Researcher: The binder covers a mostly helical face of the flagellar protein FliS from Leptolinea, where nonpolar side chains lie among polar and charged ones. It is a nanobody, numbered sequentially along its chain.

Target: MYNQGQVYRKQEVQTATPLHLVIMAYDLAIRSCDQKDMVTALKAVSALRDALDYNYAEIAMNLLALYNWCLDCIRKQEYKQARQTLAELREAWVTIENQMNAPKAHPASTGVSMAVRTA

Starting nanobody: QVQLVESGGSLVQPGGSLRLSCAASGRTEDIINMGWFRQAPGKEREFVAAIGVSDGSANYADSAKGRFTLSRDNTKNTVYLQMNSLKPDDTAVYYCAAVEVRGPRGTFDVKFYWGQGTQVTVSS

Modelled complex:
Amino acid sequence: MYNQGQVYRKQEVQTATPLHLVIMAYDLAIRSCDQKDMVTALKAVSALRDALDYNYAEIAMNLLALYNWCLDCIRKQEYKQARQTLAELREAWVTIENQMNAPKAHPASTGVSMAVRTA
Amino acid sequence: QVQLVESGGSLVQPGGSLRLSCAASGRTEDIINMGWFRQAPGKEREFVAAIGVSDGSANYADSAKGRFTLSRDNTKNTVYLQMNSLKPDDTAVYYCAAVEVRGPRGTFDVKFYWGQGTQVTVSS
């Protein structure tokens, strides 16, 4: 008989939105900074950078600058600074994800979510 | 303050090549990225390519991938955009941009500096 946790994890992964996948990448990056795991932290932040959708040019360039700054910090083993920036950005994405999942009353916050490639 | 000066824009036939350059001067020590945007008449400014000052990594818009190459001369704070296989759709004013991350610790501000633009025209 299947474990209930395994069923929920499979359904969660198969139905995860592109935005949720972005939030999961932030979580990996933050956790890797906390563990001082440079290789994983660099891979996670680089994946966030590579996923940027430059059709939203101004927002994507802002995020690109912040991700490159985080990568520089991680290479210098300045994990606390990178971690703080990643955590602030993560909370902005979580706020947008919650707004997308709630009954829509105010569609004001779509600009940030459009900076990430969905394809 | 950062000043950006572009050069290299010209008229070229389809399939041709151009090399744009952008020299940064002033207080450049906090510049994180340099790159290129373009704006065709009646359209919004769009991203073309950017390069990280520290690691030299380049990122390209889909329209530029495989045709354009961005490089940087670290000693002169100069970036170059090599544009090959040019198409009429590449016709635009090309703007150099430099991006700075500023602000008190725990709060960051991203500031753009723009050049005056250089015209690229691809016409048969």
């Amino acid at each position: 008989m299947y474990n209930q946790g395994q069923v929920y994890r499979k359904q969660e992964v198969q139905t995860a939105t592109p935005l949720h996948l972005v939030i999961m990448a932030y979580d990996l990056a933050i956790r890797s900074c906390d563990q001082k795991d440079m290789v994983t932290a660099l891979k996670a932040v680089s994946a966030l950078r590579d996923a940027l959708d430059y059709n939203y040019a101004e927002i994507a360039m802002n995020l690109l600058a912040l991700y490159n700054w985080c990568l520089d910090c991680i290479r210098k083993q300045e994990y606390k600074q990178a971690r703080q920036t990643l955590a602030e950005l993560r909370e902005a994405w979580v706020t947008i994800e919650n707004q997308m999942n709630a009954p829509k009353a105010h569609p004001a916050s779509t600009g940030v979510s459009m900076a990430v490639r969905t394809a | 303050q950062v000043q950006l000066v572009e050069s290299g824009g010209s008229l070229v036939q389809p399939g041709g090549s151009l090399r744009l350059s952008c020299a940064a001067s002033g207080r450049t020590e906090d510049i994180i990225n340099m790159g290129w945007f373009r704006q065709a008449p009646g359209k919004e400014r769009e991203f073309v390519a950017a390069i990280g000052v520290s690691d030299g990594s380049a990122n390209y818009a889909d329209s530029a991938k495989g045709r354009f190459t961005l490089s940087r001369d670290n000693t002169k704070n100069t970036v170059y955009l090599q544009m090959n296989s040019l198409k009429p759709d590449d016709t635009a004013v090309y703007y150099c941009a430099a991006v700075e991350v500023r602000g008190p610790r725990g709060t960051f501000d991203v500031k753009f500096y723009w050049g005056q633009g250089t015209q690229v025209t691809v016409s048969s």

Modeller: The structures and all effects on binding are predicted, with no assay behind them. The nanobody's CDR1 lies over the target's Ala65, Asn68 and Trp69, CDR2 reaches Arg49, Asp72 and Arg75, and CDR3 runs from Met61 to Thr85. Each round is compared with the reference, the best design so far.

Researcher: Should glutamate in place of Phe112, in CDR3, be considered a gain-of-binding swap?

Modeller: Yes, the predicted gain is large, and this becomes the reference. Phenylalanine lay against the target's Met61 and Asn62. Glutamate leaves Met61 but hydrogen-bonds to Asn62, while the binder's Trp114 gains contact with the target's Glu58. A polar partner may suit Asn62 enough to outweigh the new negative charge near Glu58.

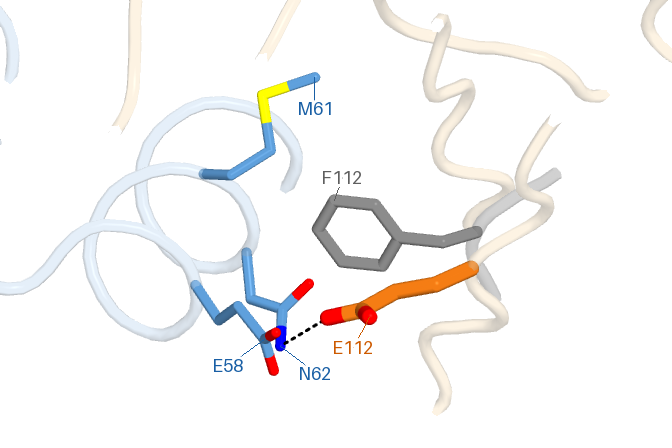
Glutamate (orange) in place of Phe112 (gray), with the target's Glu58, Met61 and Asn62 in blue. Each close-up shows one of several predicted models, with close polar atoms joined by dashes; the text follows the consensus of the predictions, so the two can differ.

Researcher: How would you classify asparagine in place of Ser57, in CDR2: enhancing, neutral or detrimental?

Modeller: Enhancing, by prediction, so it joins the reference. Serine hydrogen-bonded to the target's Arg49, whereas asparagine rests against it without that bond. The binder's Lys65 also comes near the target's like-charged Arg117. These contacts do not readily explain the gain.

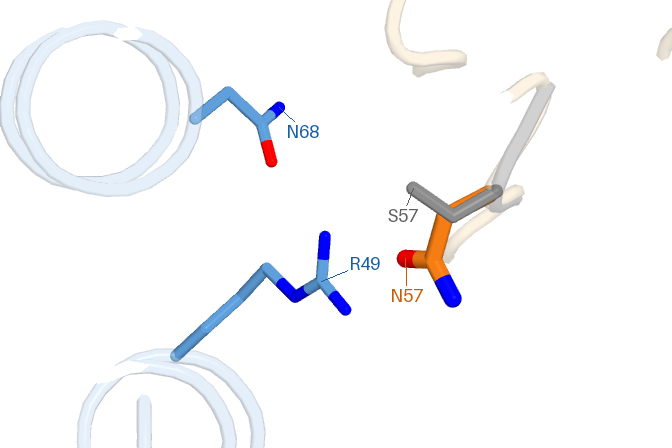
Asparagine in place of Ser57, with the target's Arg49 and Asn68.

Researcher: What does tyrosine in place of Phe108, in CDR3, do to binding?

Modeller: Predicted binding is about unchanged, and the reference stays. In this reference the phenylalanine lies against the target's Glu88. Tyrosine does the same, and its hydroxyl finds no hydrogen bond to the target.

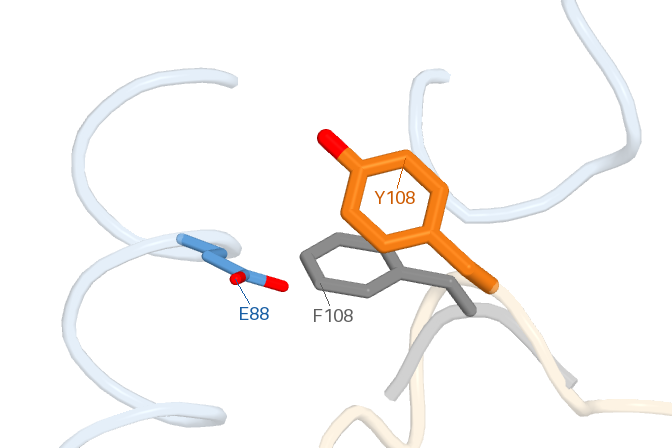
Tyrosine in place of Phe108, with the target's Glu88.

Researcher: Is there a gain from glycine in place of Ile32, in CDR1, with serine in place of Thr107, in CDR3?

Modeller: No, a large loss is predicted, and neither is kept. Isoleucine covered the target's Ala65, Asn68 and Trp69, while glycine only grazes Asn68. Position 107 stays at the fringe near the target's Glu88. Lost packing or a floppier CDR1 could be responsible, but the swaps are not separated.

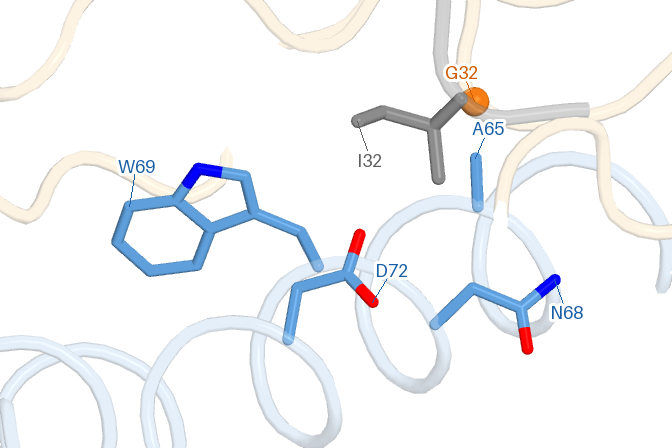
Glycine in place of Ile32, with the target's Ala65, Asn68, Trp69 and Asp72.

Researcher: How do you classify asparagine in place of Asp55 with leucine in place of Asn59, both in CDR2?

Modeller: Strongly detrimental in the prediction, and both are dropped. Asp55 formed salt bridges with the target's Arg49 and Arg75, and Asn59 touched its Tyr54. The variant has no reliable placement, so its contacts are unknown. Removing the charge facing the arginines is a plausible cause, though leucine may contribute.

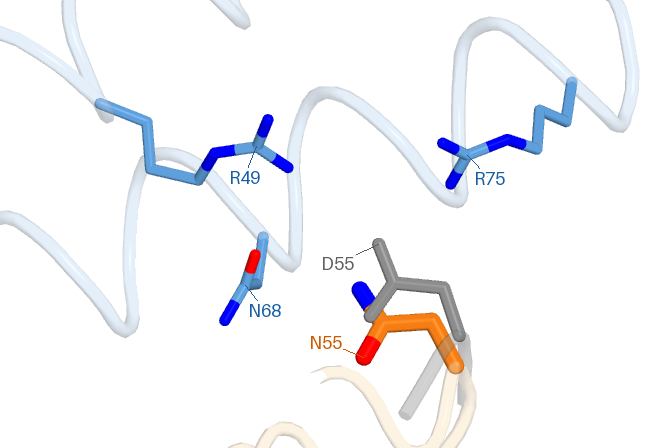
Asparagine in place of Asp55, with the target's Arg49, Asn68 and Arg75.

Researcher: What follows from proline in place of Met34, in CDR1, with threonine in place of Val110, in CDR3?

Modeller: Binding is predicted to weaken, so the reference stands. Methionine only brushed the target's Met61, and proline makes no lasting contact. Threonine keeps valine's contact with the target's Leu66 and hydrogen-bonds to Asn62, but the binder's Ala50 loses Met61. Proline may distort the backbone, or position 110 may prefer a nonpolar group.

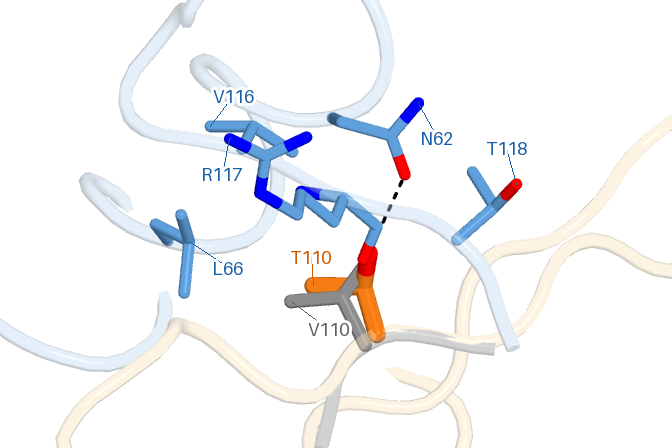
Threonine in place of Val110, with target residues including Asn62 and Leu66.

Researcher: Does threonine in place of both Asn33, in CDR1, and Phe108 count as a gain?

Modeller: Yes, a gain is predicted, and both enter the reference. Thr33 keeps asparagine's contacts with the target's Met61, Leu64 and Ala65 and adds a hydrogen bond to Asn68. Where Phe108 only leaned on Glu88, Thr108 touches Leu66 and Thr85 and hydrogen-bonds to Thr85 and Glu88, with a backbone bond to Glu88 too. Threonine's methyl and hydroxyl seem to suit these mixed surfaces, though neither swap can be credited alone.

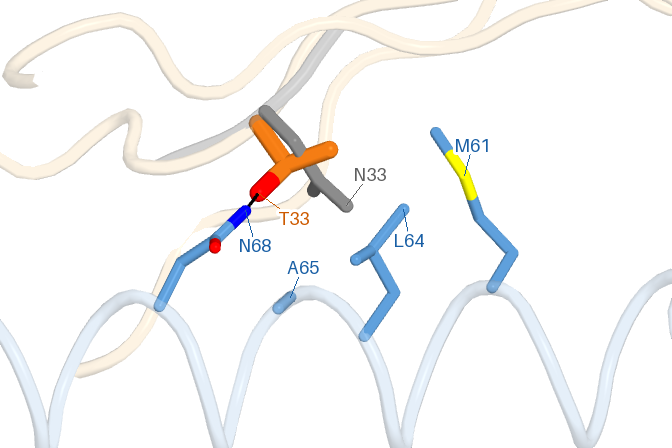
Threonine in place of Asn33, with the target's Met61, Leu64, Ala65 and Asn68.

Researcher: Is aspartate in place of Gly106, in CDR3, enhancing, neutral or detrimental?

Modeller: Neutral, as modelled, and it is not kept. Glycine skimmed the target's Gln84 and Glu88. Aspartate gains a backbone hydrogen bond to Gln84, which apparently adds little at this edge.

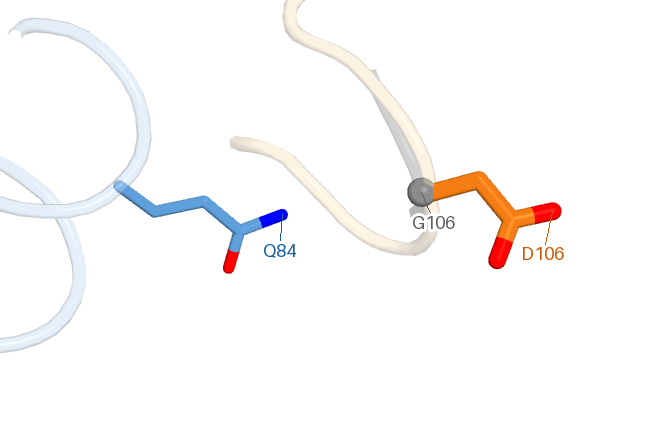
Aspartate in place of Gly106, with the target's Gln84.

Researcher: What consequence does tyrosine in place of Gly103, also in CDR3, have?

Modeller: Essentially none is predicted, so glycine stays. It hardly reached the target's Trp69, whereas tyrosine lies against Trp69 and Gln81. However, the binder's Pro104 loses Trp69 and Gln84, and its Val101 loses Leu66, so gains and losses may cancel.

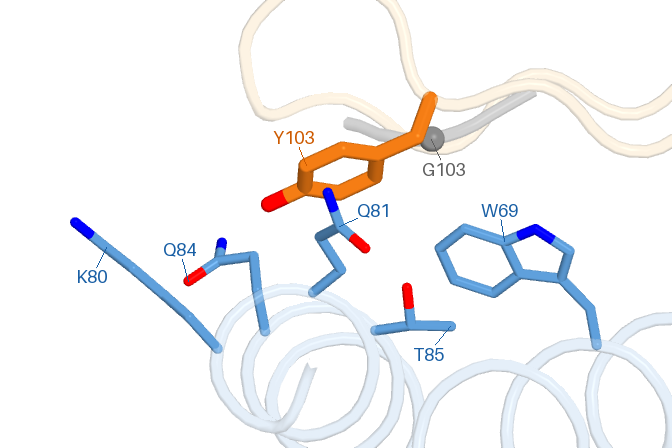
Tyrosine in place of Gly103, with target residues including Trp69 and Gln81.

Researcher: Should glutamine in place of the neighbouring Pro104 be considered a gain?

Modeller: No, predicted binding is similar, and the reference holds. Proline sat against the target's Trp69 and Gln84, while glutamine just grazes Gln84. The binder's Thr108 picks up Trp69 but loses its bonds to Glu88, which suggests those bonds are not essential.

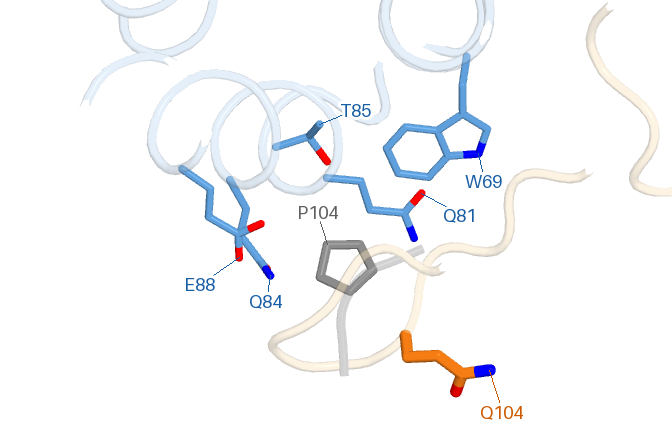
Glutamine in place of Pro104, with target residues including Trp69, Gln84 and Glu88.

Researcher: How would you class tryptophan in place of Met34 with phenylalanine in place of Val101, in CDR3?

Modeller: As detrimental to predicted binding, so neither is kept. Tryptophan, like methionine, scarcely reaches the target's Met61. Phenylalanine keeps valine's contacts with Leu66 and Trp69 but loses Ala65, and the binder's Thr108 comes off Thr85. Either larger ring could be shifting the loops.

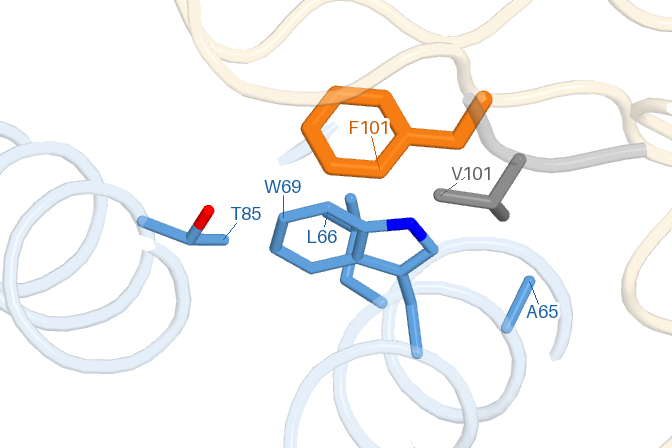
Phenylalanine in place of Val101, with the target's Ala65, Leu66, Trp69 and Thr85.

Researcher: What happens with aspartate in place of Ile32?

Modeller: Computed binding stays about level, and isoleucine remains. Aspartate keeps contact with the target's Trp69 but gives up Ala65 and Asn68. Isoleucine's wider packing therefore seems dispensable, which weakens lost packing as an explanation for the glycine round.

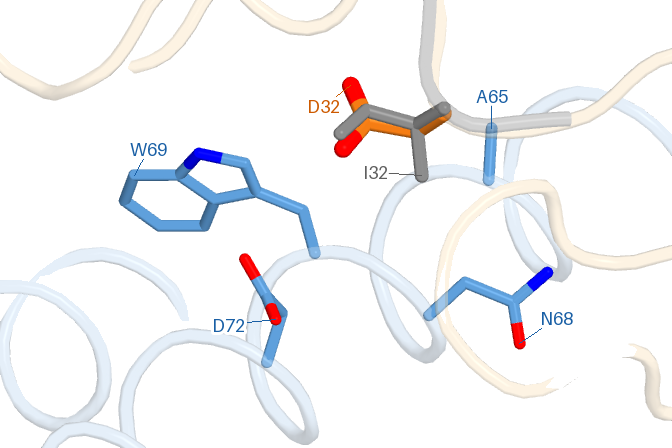
Aspartate in place of Ile32, with the target's Ala65, Asn68, Trp69 and Asp72.

Researcher: Does tyrosine in place of Ile32 with histidine in place of Val110 gain binding?

Modeller: No, the pair is predicted to lose binding and is set aside. Tyrosine keeps the target's Asn68 and Trp69 and trades Ala65 for Asp72. Histidine hydrogen-bonds to Asn62 but loses Leu66, as does the binder's Thr108. Uncovering that leucine may be costly, though tyrosine could share the blame.

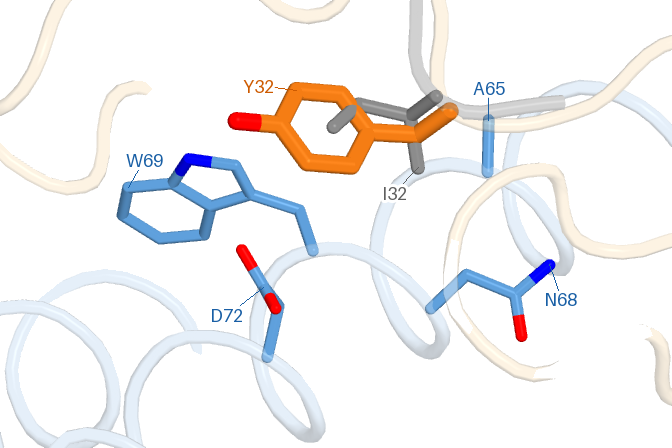
Tyrosine in place of Ile32, with the target's Ala65, Asn68, Trp69 and Asp72.

Researcher: Which class fits leucine in place of Ile32 with threonine in place of Pro104?

Modeller: Detrimental, by prediction, and the reference is unchanged. Leucine retains only the target's Trp69, threonine has no stable contact, and the binder's Thr108 loses its bonds to Glu88. Similar losses were tolerated with Asp32 and Gln104 separately, so they may matter only together, but the cause is unclear.

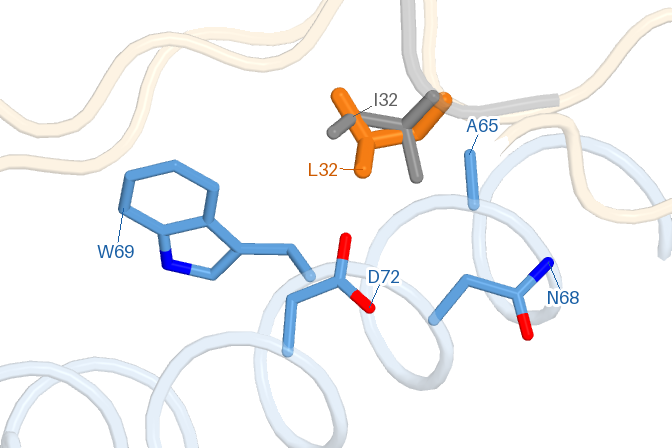
Leucine in place of Ile32, with the target's Ala65, Asn68, Trp69 and Asp72.

Researcher: What does threonine in place of Asp55 do to binding?

Modeller: It is predicted to weaken it, so aspartate stays. The salt bridges to the target's Arg49 and Arg75 vanish, threonine only skims Asp72 and Arg75, and the binder's Asn57 loses Arg49. This single swap agrees with the earlier asparagine round in suggesting that the negative charge matters.

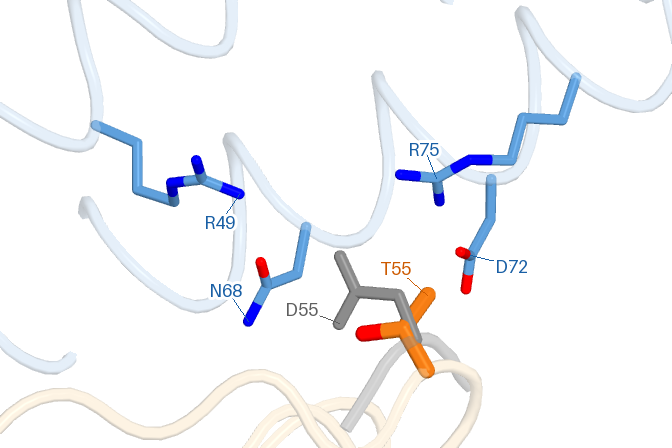
Threonine in place of Asp55, with the target's Arg49, Asn68, Asp72 and Arg75.

Researcher: Which design comes out best overall?

Modeller: The one carrying Thr33, Asn57, Thr108 and Glu112. It is predicted to bind far better than the start, with a confidently modelled interface.

Final nanobody: QVQLVESGGSLVQPGGSLRLSCAASGRTEDIITMGWFRQAPGKEREFVAAIGVSDGNANYADSAKGRFTLSRDNTKNTVYLQMNSLKPDDTAVYYCAAVEVRGPRGTTDVKEYWGQGTQVTVSS

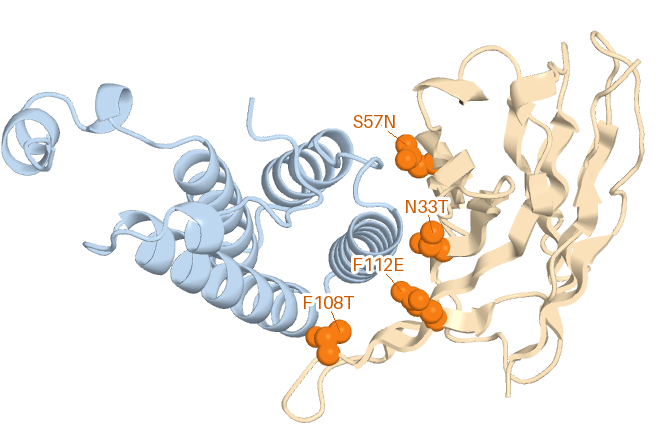
The whole final complex, with the target pale blue, the binder pale orange and the changed side chains as orange spheres.

Researcher: What does this target want from a binder?

Modeller: The predictions favor aspartate at binder position 55, facing the target's Arg49 and Arg75, with asparagine beside it at 57. They favor glutamate over phenylalanine at 112, bonding to the target's Asn62, and threonines at 33 and 108, supported only as a pair, combining nonpolar contact with hydrogen bonds. The binder's Phe37, Ala50, Val99, Val101 and Val110 cover the central patch of Met61, Ala65, Leu66 and Trp69.

The clearest thing to avoid is removing the charge at 55. Paired swaps also caution against glycine, tyrosine or leucine at 32, proline or tryptophan at 34, a ring at 101 and polar residues at 110, without isolating any of them. Extra contacts from 103 or 106, at the edge of the site, bring no predicted benefit.